Interviewer: The target is 4-hydroxy-tetrahydrodipicolinate synthase.

Its sequence is: MRKAISGVLTAIVTPFTAEGALNLPALRQQVQRQLAAGNGIFCGGTNGEFFVLNEEEKIAVARTCVEEAAGRAPVVAHIGEVSTRETRRLGQQIARLGVDAVSAITPWFVPLKQEELINHYTAIADALSVPLFLYNIPARTGNTIAPETARQLARHENIVGIKDSAGSYDSLKGFLDAVRDIDGFDVLNGPDSLIHQGFVDGCSACISGLANVAPAEINAIWSRFHAGDIAGSRQAQEQVTGLRTDLYKVAFSPAAVKKALQLMGHEVGDSRYAVQFSDHQLQQIKNIINTYLH

The starting minibinder is: NDRDRIRRFLRRMKLMIAEMIDEIIAEDEAADDDDDNAERRERNRRTKRFLYRLRRFVWRALREVDDEEADDDRR

A model of the two together, with the target as the first chain:
Amino acid sequence: MRKAISGVLTAIVTPFTAEGALNLPALRQQVQRQLAAGNGIFCGGTNGEFFVLNEEEKIAVARTCVEEAAGRAPVVAHIGEVSTRETRRLGQQIARLGVDAVSAITPWFVPLKQEELINHYTAIADALSVPLFLYNIPARTGNTIAPETARQLARHENIVGIKDSAGSYDSLKGFLDAVRDIDGFDVLNGPDSLIHQGFVDGCSACISGLANVAPAEINAIWSRFHAGDIAGSRQAQEQVTGLRTDLYKVAFSPAAVKKALQLMGHEVGDSRYAVQFSDHQLQQIKNIINTYLH
Amino acid sequence: NDRDRIRRFLRRMKLMIAEMIDEIIAEDEAADDDDDNAERRERNRRTKRFLYRLRRFVWRALREVDDEEADDDRR
């Protein structure tokens, strides 16, 4: 049976103007770059800097992605807030925009038990008219979704999968093993280093931040795998592994990705949070672009 | 062509199902918590569960249309 979401979805950046306001024309341009490469859109996530957007801005980003995609590719919008109430409220507004699905990061800052996570996600899913993906990224939230918790949540007909960004193969394998036999629950690979292996092991899609910078190169991992060229898919992963490793050593991925895009001539602006690049770091990113991206 | 007509029909069904779910959610959020509303809420939960399953079927059908197109393009 076919998965609901498949292939590459780009964890698209949120462009800002020089003054720090949303740059929606630039967002439309970035959406079109991804569509041209065959990629879908995951907007308003970590790479979308949801943590520095207000509600009106989150809605504007999702609306713009849906309008620009125009049904040509899937659009998944992130709706996560710390509270269940605010996640439900944002999710209902974003669902009305025509997104294909939504995703909700675990609450951050406040530690939760697994049964509290189950209650949280069940209440969100019950309030939504579009499918919900869980979103596991323990390093950013301090909360971990256990594989057994994901299996229990998969019983809800409106919870259709999990994006795993824990960063380890063991985490990804844990989810796959726990839910492989559940029809209609997909595991989505988050780490850019695990895209090929994720597809081999049964992930239906990846959600890639690196695809902002290298949309066609990331898509090649999927398209070769999907065509049955497993060795070619592995080779495509190897070609981007150096880029991923070098770029993400310079800075946290949303800022590193945005800076690379700026240096490539894209009008995406700086991050809103307090990140700075030294002249050395800027030269490192220029060198990385020249080495890996012609 | 016939694939485009099927796609448009299935997308319209997807939107209609979402609208039906939204109406149920709105009804349950507006209603008081009393015994008469308890039976209605339970009926609504069952209807939502059915609509979620129907939406999944529509999504599978959309994917099958896309897969058939991709297979034909490879020939």

Designer: All structures and binding outcomes here are computed predictions, and none comes from an assay.

Interviewer: What does I21M+R49S do to the starting binder?

Designer: Predicted binding is about the same, so the start remains the running best. On the binder's first helix, Met21 rests against the target's Ser129 as isoleucine does. On the second, Ser49 trades arginine's salt bridge with target Glu157 for a hydrogen bond. Binder Tyr52 also loses its hydrogen bonds to the target backbone, at no evident net cost.

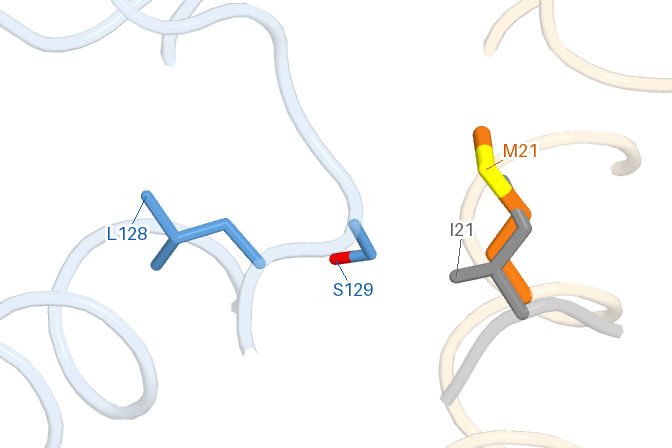
I21M beside target Leu128 and Ser129, with the old side chain gray, the new one orange and target residues blue. In every panel, a dashed line is a polar contact in that particular model; the discussion ignores those that don't recur across predictions.

Interviewer: What about K14R+D67Y?

Designer: The pair is predicted to be harmless, but is not kept. Arg14 on the first helix preserves the positive charge and the salt bridge to target Asp100. Tyr67, late in the second helix, gives up aspartate's bridge to target Arg2, which suggests that pairing is dispensable.

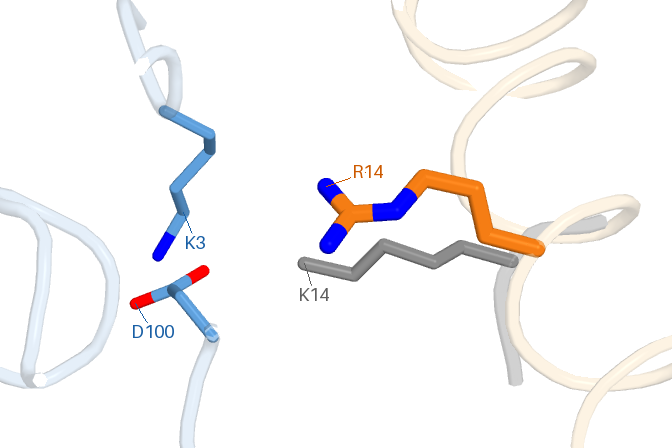
K14R with the target's Lys3 and Asp100.

Interviewer: How does I25W+R56K fare?

Designer: It brings a large predicted loss and is dropped. In the running best, Ile25 lies against target Ala127 and Leu128, while Arg56 hydrogen-bonds to the backbone of target Glu157. The variant cannot be placed reliably, so its contacts are unknown. Tryptophan may be too bulky, or lysine may miss the backbone bond, but the two effects cannot be separated.

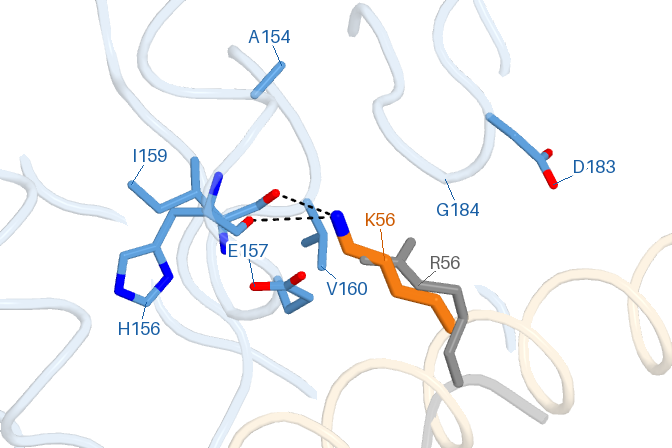
R56K with target residues including Glu157, Asp183 and Gly184.

Interviewer: And K14R+R60K?

Designer: Predicted affinity holds level, and the running best stays. Arg14 again pairs with target Asp100. On the second helix, the shorter Lys60 only grazes target Asp183, where arginine forms a salt bridge, so that bridge seems to contribute little.

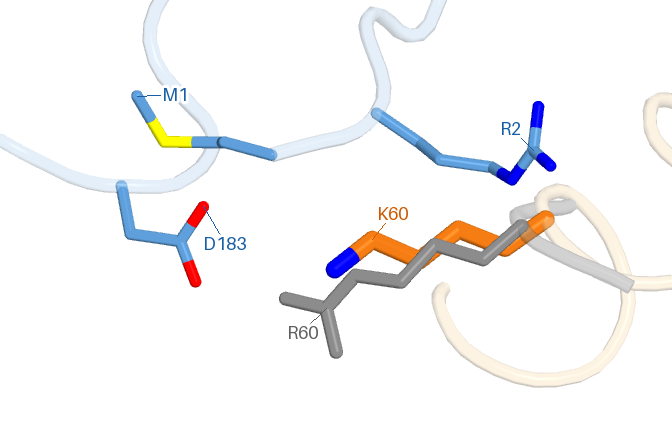
R60K with the target's Met1, Arg2 and Asp183.

Interviewer: What happens with two tyrosines, R11Y+R60Y?

Designer: There is no clear predicted gain or loss, and neither is carried forward. Position 11 on the first helix stays peripheral, brushing target Gly71 and now Gly98. Tyr60 leaves target Asp183 to lie along target Arg2, Lys3 and Ala4, perhaps exchanging a charge pair for surface contact of similar worth.

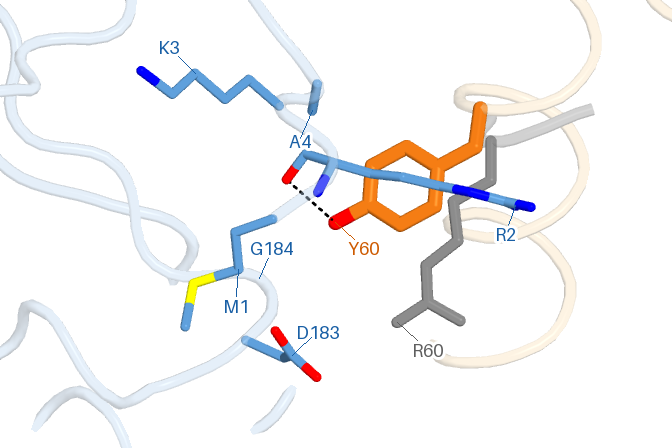
R60Y with the target's Met1 through Ala4, Asp183 and Gly184.

Interviewer: What does Y52L do on its own?

Designer: It is predicted to impair binding, so tyrosine stays. From the second helix, Tyr52 hydrogen-bonds to the backbone of target Ala125 and Leu128 and leans on target Glu157 and Asn158. Leucine keeps only the Asn158 contact, and binder Arg60 loses its salt bridge too. A shorter side chain with no polar tip probably cannot span this patch.

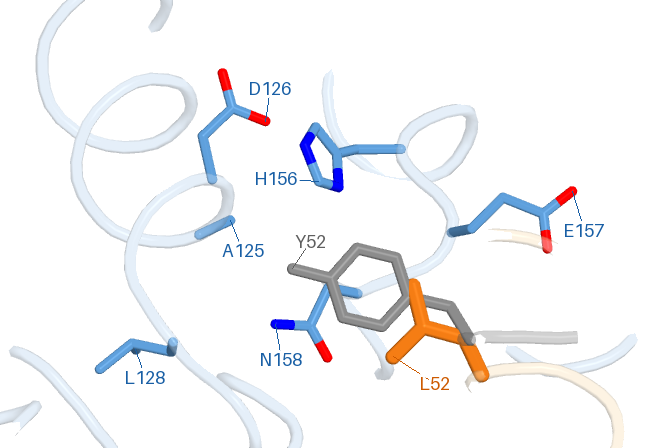
Y52L among target residues including Ala125, Leu128, Glu157 and Asn158.

Interviewer: And the replacement E29Q?

Designer: Predicted binding is essentially unchanged, and it is not adopted. Glutamine at this first-helix position hydrogen-bonds to target Gln92 just as glutamate does, so the contact appears not to need a negative charge.

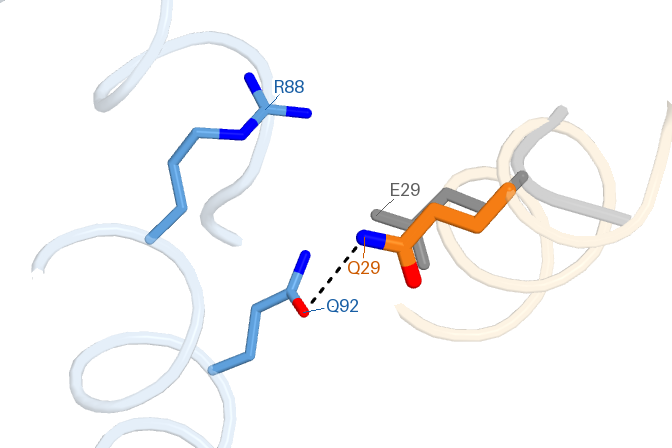
E29Q with the target's Arg88 and Gln92.

Interviewer: How about R63K?

Designer: This is predicted to be harmless, with the running best unchanged. Arginine on the second helix sits against target Arg2, whereas lysine sits against target Ala4. Binder Arg74 also picks up a hydrogen bond to the backbone of target His226. Either long, positive side chain seems acceptable at 63.

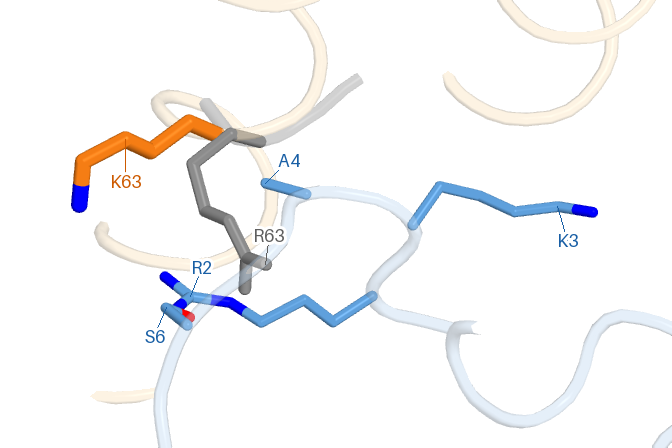
R63K with the target's Arg2, Lys3, Ala4 and Ser6.

Interviewer: What comes of A18L?

Designer: Predicted affinity decreases sharply, and alanine stays. Ala18 on the first helix makes only glancing contact with target Ser129, yet with leucine there the binder has no dependable placement. The likely reason is a lack of room. A residue with little contact can matter because it is small enough to let the helix approach.

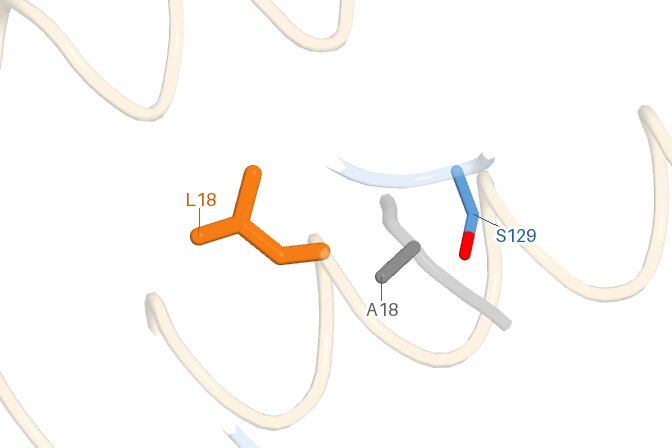
A18L near target Ser129, with the variant laid onto the earlier design's pose.

Interviewer: What about K14R+D66N?

Designer: Predicted binding is stronger, and this design becomes the running best. Asp66 on the second helix has no steady partner, but Asn66 lies against target Arg72 and hydrogen-bonds to the backbone there and at Gly71. Arg14 keeps the bridge to target Asp100 and adds a bond to the backbone of target Gly98. The binder shifts, bringing its Asp4 and Arg7 to the target's Gly71 and Arg72 loop, while its Glu29, Lys48 and Tyr52 lose hydrogen bonds.

Interviewer: Which replacement is responsible?

Designer: Neither appears alone. K14R brings no predicted gain in its earlier pairings, and asparagine can donate hydrogen bonds where aspartate cannot. That hints at D66N, but the two may act together.

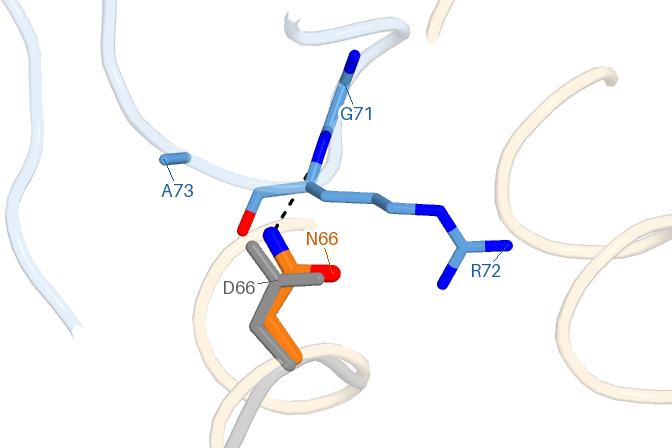
D66N with target Gly71, Arg72 and Ala73, the old binder laid onto the new pose.

Interviewer: On that background, what does R55Y do?

Designer: Predicted affinity increases, making this the running best. Both side chains reach from the second helix to target Val130 and Pro131. Arginine hydrogen-bonds to target Asn158 and the Ser129 backbone, while tyrosine bonds to the backbone of target Val99 and Asp100. Its ring plausibly suits the nonpolar valine and proline while its hydroxyl anchors the tip. Binder Lys48 and Tyr52 also gain backbone bonds, although Arg49 loses its bridge to target Glu157.

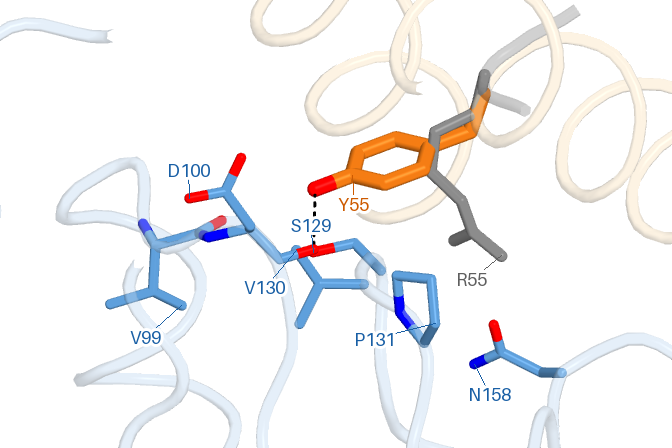
R55Y with target residues including Val99, Asp100, Val130 and Pro131.

Interviewer: How does R7M+L15Y compare?

Designer: It gives a predicted loss and is set aside. Both positions are on the first helix. Arg7 lies against target Gly71 and Arg72 despite the neighbouring positive charges, and Met7 holds no steady contact. Tyr15 likewise loses leucine's faint touch on target Gly98. A looser hold on the Arg72 loop could explain the result, though either replacement may contribute.

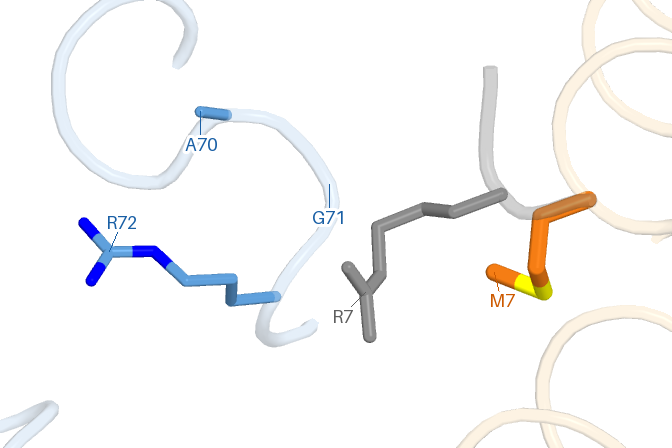
R7M with the target's Ala70, Gly71 and Arg72.

Interviewer: And R14L?

Designer: Predicted binding stays about level, so Arg14 remains. Leucine gives up the salt bridge to target Asp100 and hardly reaches that residue. Meanwhile, binder Asp22 switches from target Ser129 to a bridge with target Arg96, and binder Glu29 regains target Gln92. Either these compensate, or the Asp100 bridge is worth less than it looks.

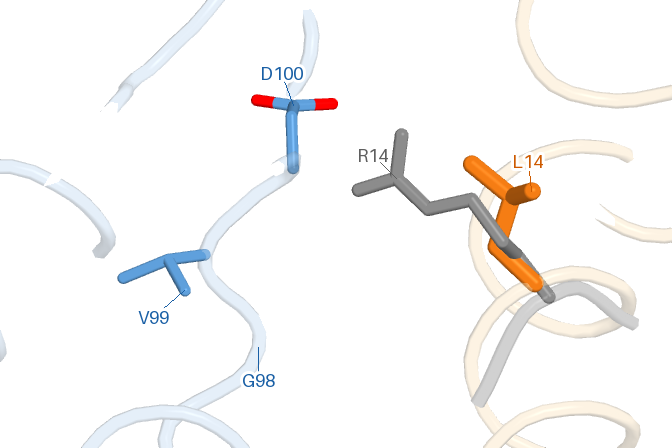
R14L with the target's Gly98, Val99 and Asp100.

Interviewer: What is the result of R7Q+Y55F?

Designer: Predicted binding is weaker, and the running best stands. Gln7 loses arginine's contact with target Gly71 and Arg72. Phe55 still covers target Val130 and Pro131, but without a hydroxyl it cannot bond to the backbone of target Val99 and Asp100. Either loss could matter. Both designs that remove Arg7 fall behind, which is suggestive, but each carries another replacement.

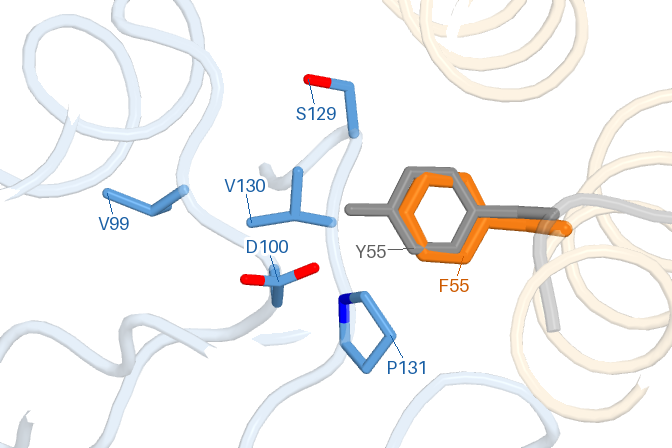
Y55F with the target's Val99, Asp100 and Ser129 through Pro131.

Interviewer: What about R11K+I21F?

Designer: The pair is predicted to impair binding severely and is discarded. In the running best, Arg11 touches target Ala70 and Gly71 and bonds to the Ala70 backbone, while Ile21 rests on target Ser129. The variant's placement is too uncertain for contacts to explain the loss. Since flexible methionine is tolerated at 21 earlier, a rigid ring may crowd that spot, but Lys11 cannot be ruled out.

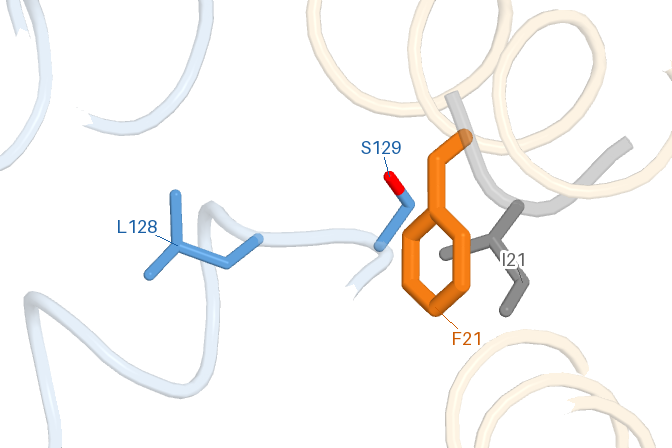
I21F with the target's Leu128 and Ser129.

Interviewer: How does R11L+Y52R turn out?

Designer: It is predicted to be helpful, and both replacements join the running best. Arg52 keeps tyrosine's bond to the backbone of target Leu128 and its contact with target Glu157 and Asn158, then adds a salt bridge to Glu157. Leu11 gives up target Ala70 but stays against Gly71, and binder Asp22 gains a bridge to target Arg96. Arginine offers the reach and polar tip that leucine lacks at 52, a plausible explanation, although the credit belongs to the pair.

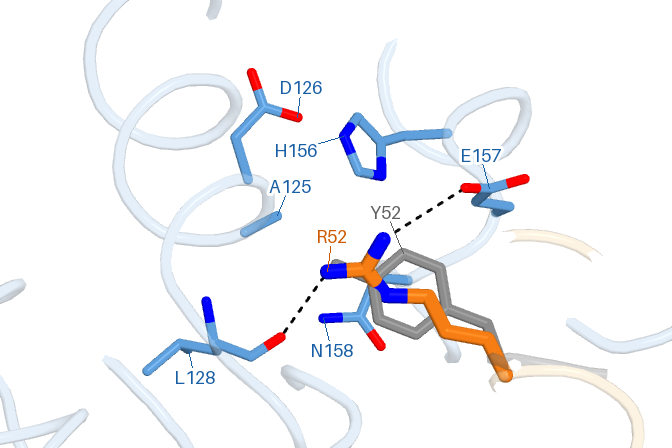
Y52R among target residues including Leu128, Glu157 and Asn158.

Interviewer: And L62Q?

Designer: Predicted affinity is much the same, so leucine stays. Leu62 on the second helix has no steady target contact, and glutamine only skims target Gly71 and Asp100. The position seems to lie at the margin of the interface.

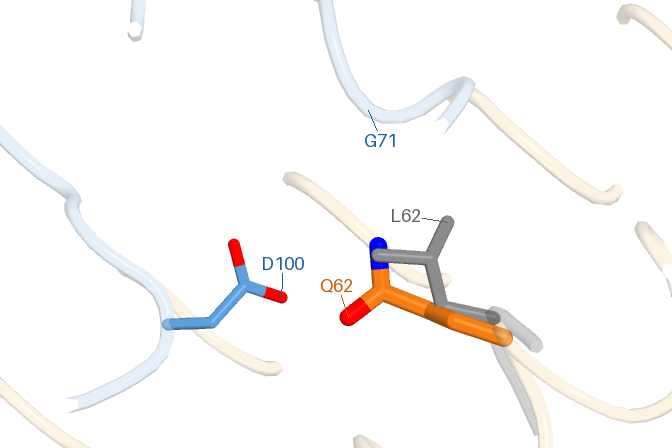
L62Q with the target's Gly71 and Asp100.

Interviewer: Which design is best overall?

Designer: The one carrying R11L+K14R+Y52R+R55Y+D66N, which shows a large predicted gain over the start and a confidently modelled interface.

Its sequence is: NDRDRIRRFLLRMRLMIAEMIDEIIAEDEAADDDDDNAERRERNRRTKRFLRRLYRFVWRALREVNDEEADDDRR

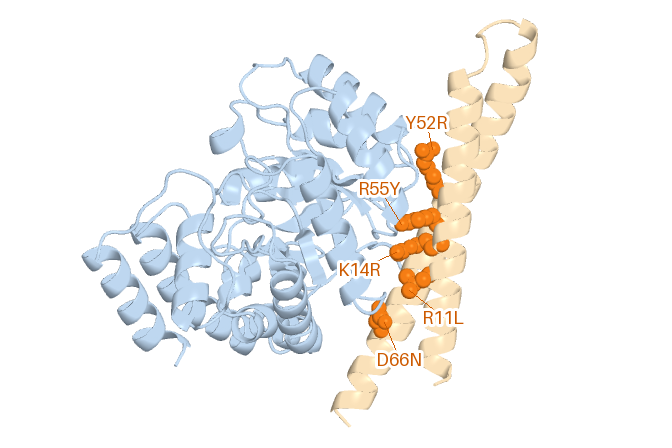
The whole final complex, with the target pale blue, the binder pale orange and side chains that differ from the start as orange spheres.

Interviewer: So what does this target want from a binder?

Designer: The predictions favor side chains that lie against its loops while hydrogen-bonding to their exposed backbone. The clearest case is binder Tyr55, with its ring on target Val130 and Pro131 and its hydroxyl toward Val99 and Asp100. Beside it, binder Trp59 covers a patch including target Ala4, Ile5, Pro131 and Phe133, though no replacement tests it. At binder position 52 they favor a long side chain with a polar tip, such as tyrosine or arginine, that reaches target Glu157.

They also favor engaging the target's Gly71 and Arg72 loop through binder Asn66, Arg7 and Leu11, although that evidence comes from paired replacements. The salt bridges from binder positions 14, 49, 60 and 67 appear more negotiable.

The predictions argue against leucine at 52 and, above all, against bulk where the first helix passes target Ala127 through Ser129. They favor keeping alanine at binder position 18 and, less certainly, aliphatic side chains over aromatic rings at 21 and 25.